Interviewer: The target is an SMI1 / KNR4 family protein from Bacillota: MSYKDYKKAVELIEKNKEGLYKSDGASIEAINLAEEMLDLKFSKLYREFLLSFGALSFNGEEIFGIVSSEDLTIKGEPNGIWLTLKERESSNLPNNLIVIYNTGYSELLCLDYNNVNKENEPRVVLFVPGVDLEYQTYEVISDDLGSFLLDRVNFALGSNLGID

The starting design is an 88-residue minibinder: MVDDEEVRELFLEEKPEGVKDDEIERIFEKYRELKEVVEEMGLDEELEEVLKIAGEEVREGRAREGLDYLRKELKPFDREAVFYQARR

Backbone model:
Amino acid sequence: MSYKDYKKAVELIEKNKEGLYKSDGASIEAINLAEEMLDLKFSKLYREFLLSFGALSFNGEEIFGIVSSEDLTIKGEPNGIWLTLKERESSNLPNNLIVIYNTGYSELLCLDYNNVNKENEPRVVLFVPGVDLEYQTYEVISDDLGSFLLDRVNFALGSNLGID
Amino acid sequence: MVDDEEVRELFLEEKPEGVKDDEIERIFEKYRELKEVVEEMGLDEELEEVLKIAGEEVREGRAREGLDYLRKELKPFDREAVFYQARR
């Protein structure tokens, strides 16, 4: 289910490349170093995303990842490795979360490695910087990265239907 | 030249209803981080224009509109700055 959604999202992106910005895919060495820096083992779908895209922007919808295999610490939100480390320091982001999306309203969406679906893929959950940890709900937004990516791609394509 | 500290203080004083000081502080932290890279890219005038427009909205009593404009317009600069650094 999650892998089907991921492949469908990639097909839609490839059919609509005009709005696509991506980095070069991350090297295996960069992914391994990122796992070491975050002290997490990335799931199959996130690893595939990093290998294929690195980080992705599609019609204004940005999914964070690795933007440079040579420098995992480049400052900026499309760099999910840097942002996750920054939020651990500044907002007490739990170590089981990897930030993949910013809603634009000071809310972050994260892969939660303590909350996996039947396919052993982390669910996408809400984290709100500045809210004490005891009040975080970690509301499930999507069942995994594949479903999340497909939803964002469909949203981005729907947003362009009435725009020149 | 637009003074980002002046505009930050203006947003804090004329803060839209329901917006926390921390939200404003995070936006201006991002602006300052972007400024260094954007100068290397030769786009500092474009970035300053965004801040100028946001500040004018606040001064005209449209602080919500100014904040929304600032959030929206900083996003492409953040993306471009990150990809610029990745390529150099």
């Amino acid at each position: 289910m999650s892998y089907k959604d991921y492949k469908k999202a990639v097909e839609l992106i490839e059919k609509n490349k005009e709005g696509l910005y991506k980095s070069d895919g991350a090297s295996i060495e960069a992914i391994n170093l990122a796992e070491e820096m975050l002290d997490l083992k990335f799931s199959k779908l996130y690893r595939e995303f990093l290998l294929s895209f690195g980080a992705l922007s599609f019609n204004g919808e940005e999914i964070f990842g690795i933007v440079s295999s040579e420098d995992l610490t480049i400052k900026g939100e499309p760099n999910g490795i840097w942002l996750t480390l920054k939020e651990r320091e500044s907002s007490n982001l739990p170590n089981n979360l990897i930030v993949i999306y910013n809603t634009g309203y000071s809310e972050l969406l994260c892969l939660d490695y303590n909350n996996v679906n039947k396919e052993n893929e982390p669910r996408v959950v809400l984290f709100v910087p500045g809210v004490d940890l005891e009040y975080q709900t970690y509301e499930v937004i999507s069942d995994d990265l594949g479903s999340f990516l497909l939803d964002r791609v469909n949203f981005a394509l729907g947003s362009n239907l009435g725009i020149d | 030249m637009v003074d980002d500290e002046e505009v930050r203080e203006l947003f804090l004083e004329e803060k839209p209803e329901g917006v926390k000081d921390d939200e404003i502080e995070r936006i201006f932290e991002k602006y300052r981080e972007l400024k260094e890279v954007v100068e290397e890219m030769g786009l500092d005038e474009e970035l300053e224009e965004v801040l100028k427009i946001a500040g004018e909205e606040v001064r005209e009593g449209r602080a919500r509109e100014g904040l929304d404009y600032l959030r929206k317009e900083l996003k492409p600069f953040d993306r471009e700055a990150v990809f610029y650094q990745a390529r150099r």

Designer: All structures and binding effects here are computed rather than measured, and may be mistaken.

Interviewer: The binder's K20, in a loop, only grazes target V131. Hypothetically, would K20Q make binding worse or better?

Designer: Neither, by prediction, so the starting design remains the running best. Q20 makes no steady contact with the target, and the lysine probably contributes little to begin with.

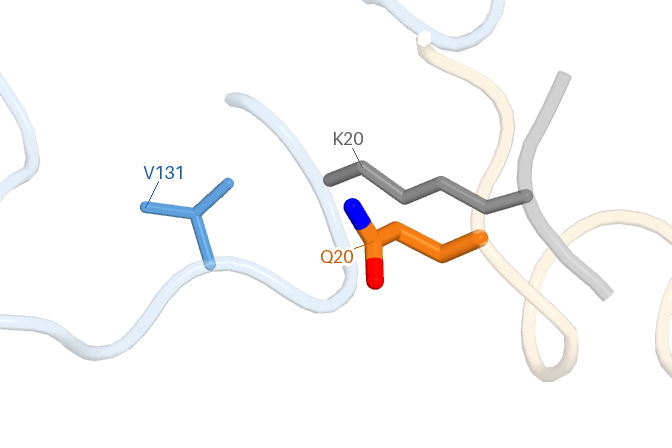
K20Q is shown near target V131, with the old side chain gray, the new one orange and the target's residues blue. Only one of the repeated predictions is pictured each time, with dashes for its possible hydrogen bonds; a bond that most other predictions lack is treated as absent in the text.

Interviewer: In binder helix 2, E23 rests against target S106. Binder R26 forms a salt bridge with target E87, touches P129 and sits near the like-charged K86. Is the E23D/R26M variant worse at binding than the running best?

Designer: Yes, it is predicted to be worse, and it has no reliable placement on the target. Methionine cannot form the salt bridge, and aspartate has less reach than glutamate, so either mutation could be responsible.

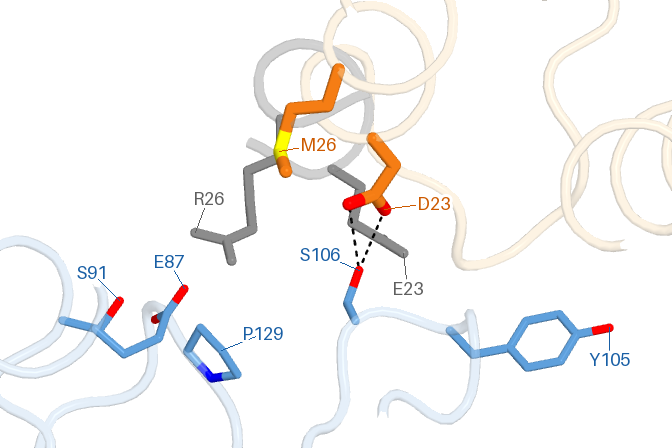
E23D/R26M is shown with target E87, S91, Y105, S106 and P129.

Interviewer: Q85, in binder helix 4, lies against target I74. How does Q85S look for binding?

Designer: Very poor; predicted binding deteriorates sharply, and the bound arrangement becomes uncertain. Glutamine is polar at its tip, but its methylene groups can cover a hydrophobic neighbour. Serine is probably too short to do that.

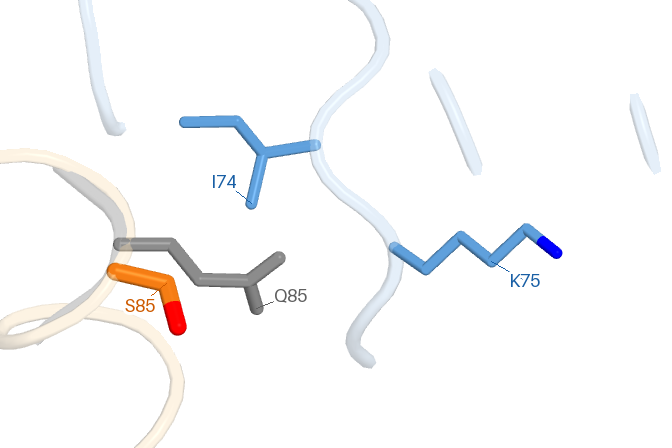
Q85S is shown beside target I74 and K75.

Interviewer: Binder R8, in helix 1, has no steady target contact, while binder K75, in helix 4, hydrogen-bonds to the backbone of target G60. Can you help me understand the effect of R8L/K75R on recognition?

Designer: Predicted recognition is essentially the same, so neither mutation is kept. R75 bonds to the backbone of target N102 instead. Binder E23 gains a hydrogen bond to target S106, and binder R79 a salt bridge with target E62. Meanwhile, binder R26 leaves target P129, and binder K30 loses its salt bridge with target E77. The gains and losses may cancel.

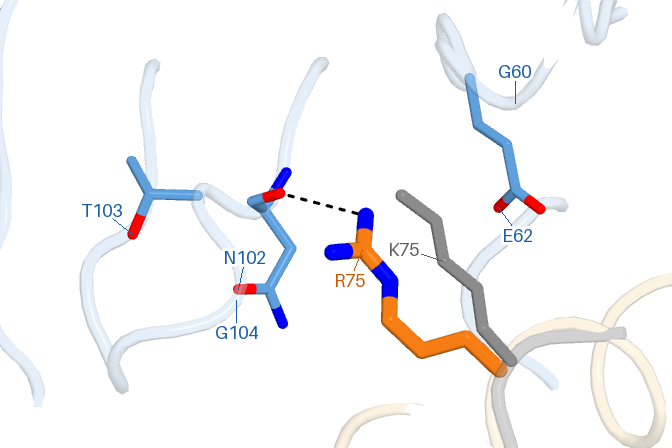
K75R is shown with target G60, E62, N102, T103 and G104.

Interviewer: V82, in binder helix 4, nestles against target V67, G76 and P78. How does V82A change affinity?

Designer: It probably leaves it unchanged, going by the prediction, so valine stays. Of those partners, alanine keeps only P78. Hydrogen bonds appear elsewhere, from binder K20 to the backbone of target G130 and from binder E23 and R71 to target S106, and may offset the lost packing.

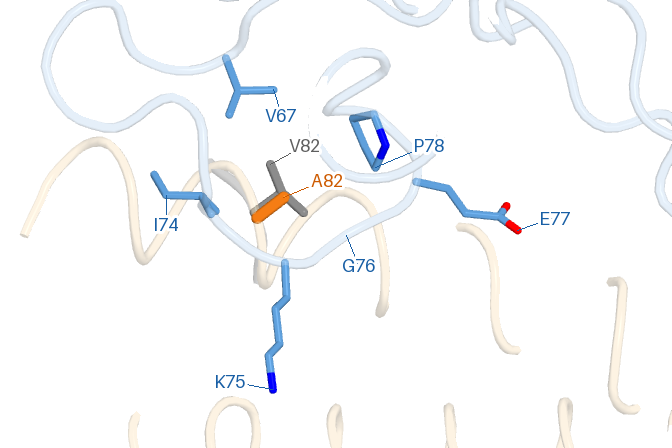
V82A is shown against target V67 and residues I74 to P78.

Interviewer: Binder R26 pairs with target E87, and binder R79, in helix 4, leans on target Y21. What happens to affinity when R26K/R79E is introduced?

Designer: Computed affinity falls steeply, with no dependable structure for the complex. Lysine keeps the positive charge but lacks arginine's broad, flat guanidinium group. R79E reverses a charge near target E62, which could cause repulsion. This candidate cannot separate the two effects.

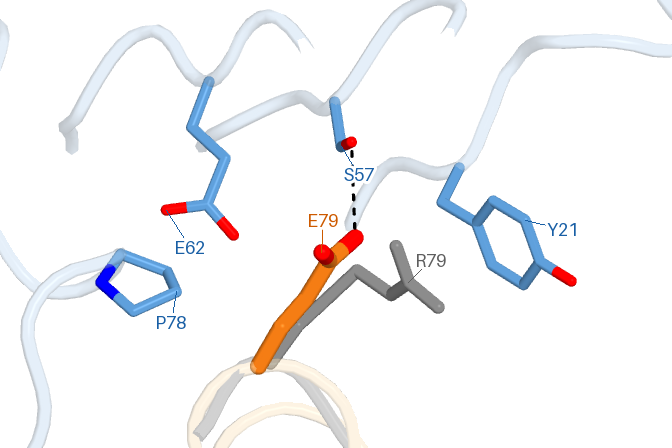
R79E is shown with target Y21, S57, E62 and P78.

Interviewer: Binder K75 bonds to the backbone of target G60, and binder Q85 covers target I74. Would K75W/Q85P make binding worse or better?

Designer: Worse, according to the prediction, and how this candidate docks is unclear. Tryptophan puts a bulky ring in place of a flexible charged chain, while proline lacks the backbone NH that helps hold a helix together. Either might disturb the fit of helix 4.

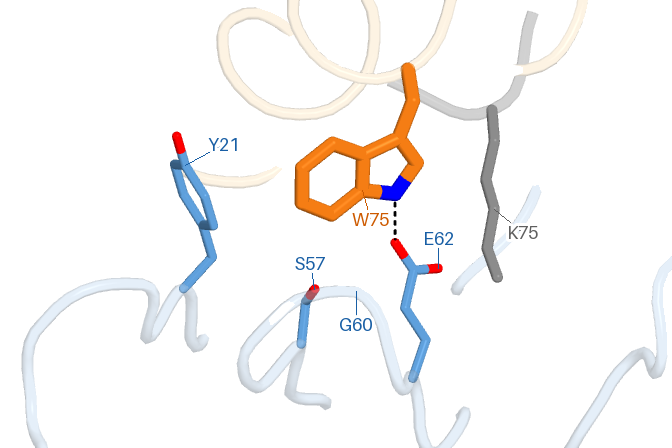
K75W is shown with target Y21, S57, G60 and E62.

Interviewer: E33, in binder helix 2, just brushes target W82, and E57, in binder helix 3, has no steady target contact. Is the E33D/E57M variant worse at binding than the running best?

Designer: No, it is predicted to be better, and it becomes the running best. D33 lightly touches target K75, M57 makes no lasting contact, and binder E23 gains a hydrogen bond to target S106. These small shifts don't clearly explain the gain, and neither mutation can be credited alone.

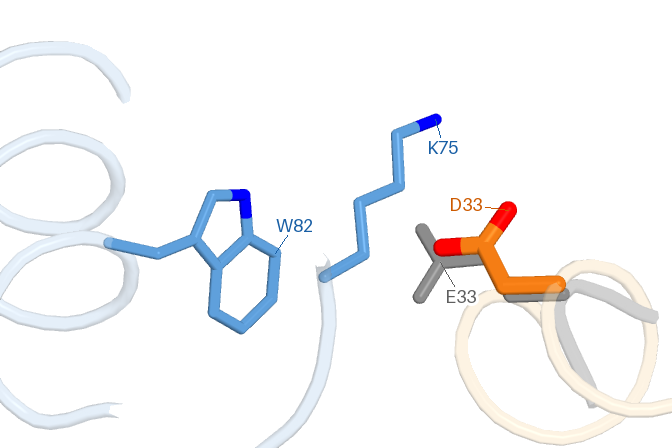
E33D is shown near target K75 and W82.

Interviewer: D22, in binder helix 2, skims target P129 and G130. How does D22N look for binding?

Designer: Unremarkable, with modelled binding unchanged, so it isn't carried forward. Asparagine skims the same residues, suggesting that the negative charge matters little here.

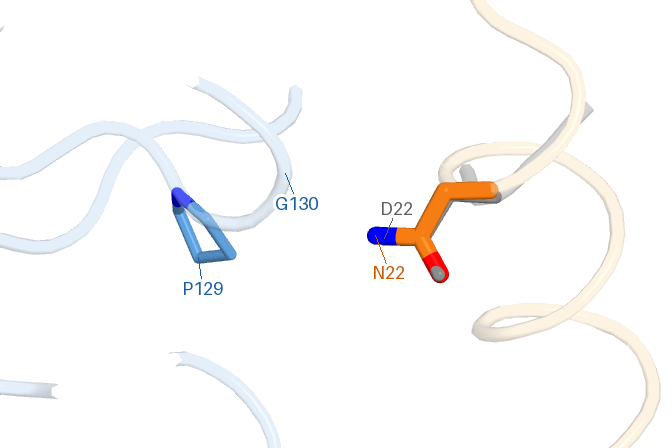
D22N is shown beside target P129 and G130.

Interviewer: Binder R26 has its salt bridge with target E87 and its contact with P129. I wonder how R26W affects recognition.

Designer: Predicted recognition suffers badly, and no trustworthy bound position emerges. Tryptophan removes the charge and may be hard to accommodate. The candidates carrying methionine or lysine here also lose ground, though alongside other mutations, so the site may need arginine's shape as well as its charge.

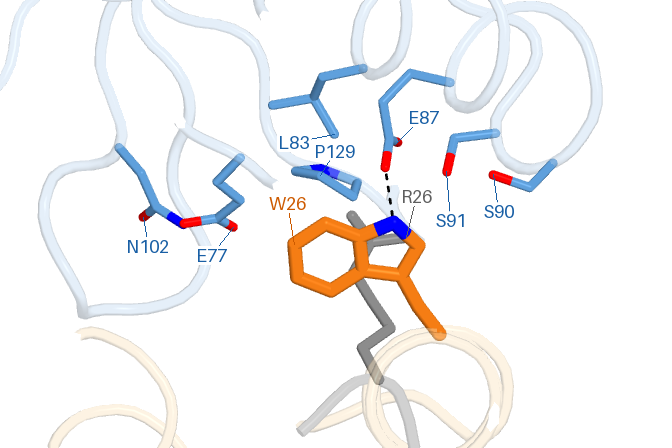
R26W is shown with target residues including E77, L83, E87 and P129.

Interviewer: In the running best, binder V82 sits against target V67, I74, G76 and P78. How does V82D change affinity?

Designer: It is expected to lower it greatly, and the complex cannot be modelled with confidence. Burying a carboxylate among these largely nonpolar residues would probably strip away its water without supplying a charged partner.

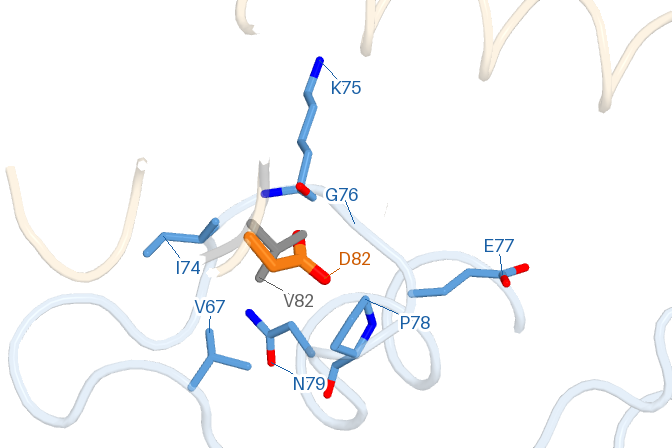
V82D, laid onto the earlier design's pose, is shown with target V67 and residues I74 to N79.

Interviewer: D78, in binder helix 4, hydrogen-bonds to the backbone of target E77 and lies near that residue's negative charge. What happens to affinity with D78G?

Designer: Predicted affinity rises, and D78G joins E33D/E57M in the running best. G78 only grazes target E77. Binder E23 shifts its packing from target S106 to Y105, binder R71 settles against target G104, and binder K30 loses its packing against target E77. Relief of charge repulsion plausibly outweighs both the lost hydrogen bond and glycine's usual cost to a helix.

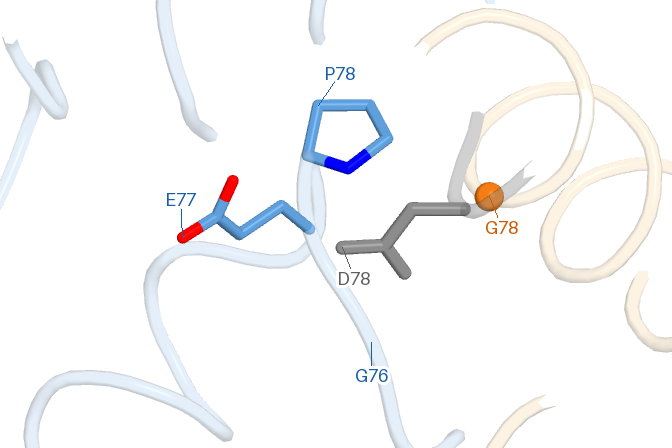
D78G is shown with target G76, E77 and P78.

Interviewer: Binder V82 still meets target V67, I74, G76 and P78. Hypothetically, would V82F make binding worse or better?

Designer: Far worse in the prediction, with no convincing docked arrangement. Phenylalanine is hydrophobic like valine, but its ring probably needs more room than this site offers.

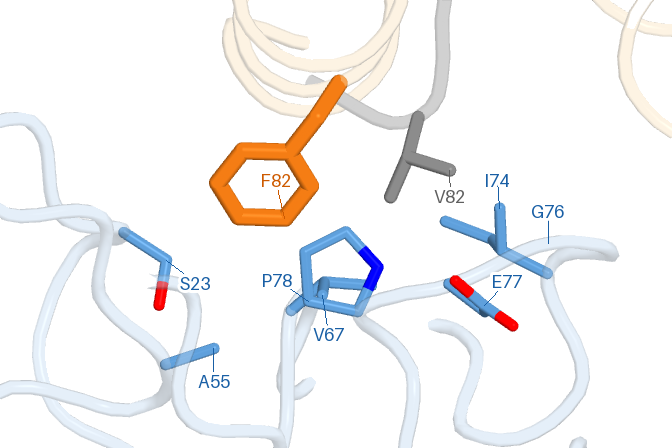
V82F is shown with target residues including V67, I74, G76 and P78.

Interviewer: V82I adds just one carbon to that valine, amid the same target residues. Is this variant worse at binding than the running best?

Designer: Yes, it is predicted to be far worse, again without a reliable placement. Since alanine is tolerated in the starting design, while isoleucine and phenylalanine fare badly in this one, I infer a tight size limit.

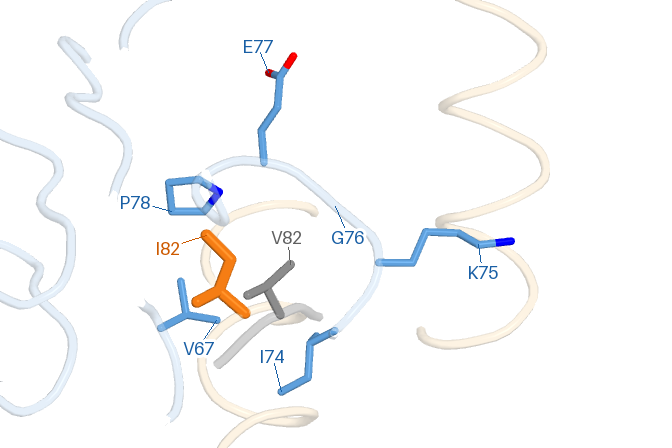
V82I, laid onto the earlier design's pose, is shown with target V67 and residues I74 to P78.

Interviewer: R71, in binder helix 4, hydrogen-bonds to the backbone of target G104 and lies against G104 and Y105. How does R71A look for binding?

Designer: Promising: predicted binding improves, and R71A is added to the running best. Alanine gives up G104 but still touches target Y105. Binder I27 and L67 now meet that tyrosine as binder E23 leaves it, and binder R26 gains contact with target S106. The smaller side chain seems to let the aromatic ring settle among nonpolar groups from helices 2 and 4.

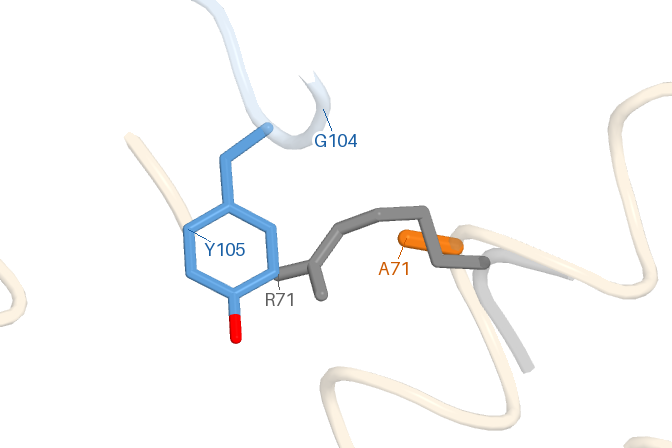
R71A is shown with target G104 and Y105.

Interviewer: Binder D22 lightly touches target P129 and G130, and binder D68, in helix 4, hydrogen-bonds to target Y105. What is the effect of D22V/D68Y on recognition?

Designer: Modelled recognition suffers, so the running best stands. V22 has no steady contact, Y68 merely brushes target Y105, and binder R79 loses its contact with target P78. The missing hydrogen bond to the tyrosine is a plausible cause, although D22V may contribute.

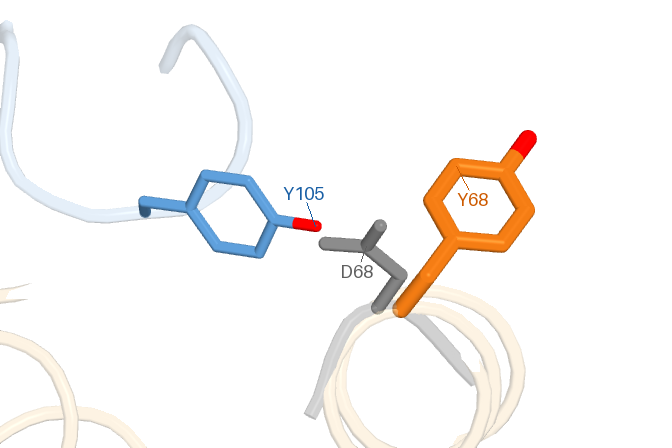
D68Y is shown beside target Y105.

Interviewer: In binder helix 2, E23 now sits near the like-charged target E107, and E29 forms a salt bridge with target K86. How does E23R/E29S change affinity?

Designer: It probably lowers it, as computed, so the pair is dropped. R23 bonds to the backbone of target G104 and lies against Y105, while S29 has no steady contact. Binder F83 gains contacts with target Y21 and P78, but binder I27 and L67 lose target Y105, and binder R26 loses target S106. Arginine may displace the nonpolar packing around the tyrosine, and the lost salt bridge could also matter.

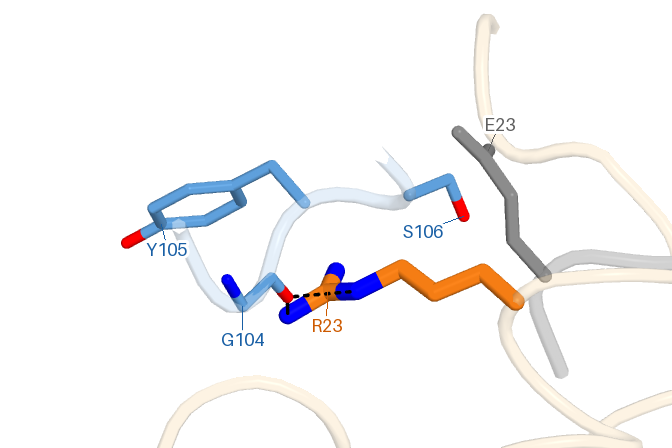
E23R is shown with target G104, Y105 and S106.

Interviewer: Which design is best overall?

Designer: The one carrying E33D/E57M/R71A/D78G. It is predicted to bind far better than the start, and its interface is modelled with confidence. Its sequence is: MVDDEEVRELFLEEKPEGVKDDEIERIFEKYRDLKEVVEEMGLDEELEEVLKIAGEMVREGRAREGLDYLAKELKPFGREAVFYQARR

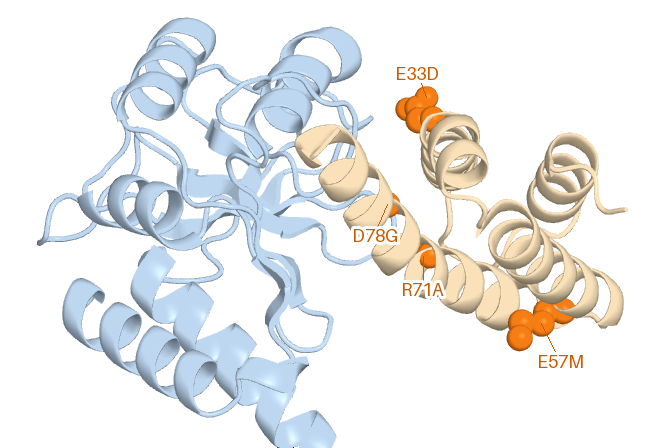
The whole final complex is shown with the target pale blue, the binder pale orange and the side chains that differ from the start as orange spheres.

Interviewer: What does this target want from a binder?

Designer: The predictions favor an interface carried by helices 2 and 4. On helix 2, they favor complementary charges, especially binder R26 against target E87. In the final model, binder E29, K30 and D33 also pair with target K86, E77 and K75, respectively.

Around target Y105, they favor a small residue at binder position 71, with nonpolar I27 and L67 alongside and D68 supplying a hydrogen bond. Further along helix 4, position 82 suits a small nonpolar side chain, valine or alanine, and position 85 suits glutamine's reach to target I74. Binder K75 bonds to the backbone of target G60, binder R79 rests on target Y21 and P78, and binder F83 covers target K22 and S23, though no candidate isolates their contributions.

The predictions argue against aspartate at binder position 78 beside target E77, extra bulk or negative charge at 82, shortening Q85 to serine, and replacing R26 with tryptophan. They also suggest that a hydrogen bond is worth giving up when its side chain brings repulsion or obstructs nonpolar packing.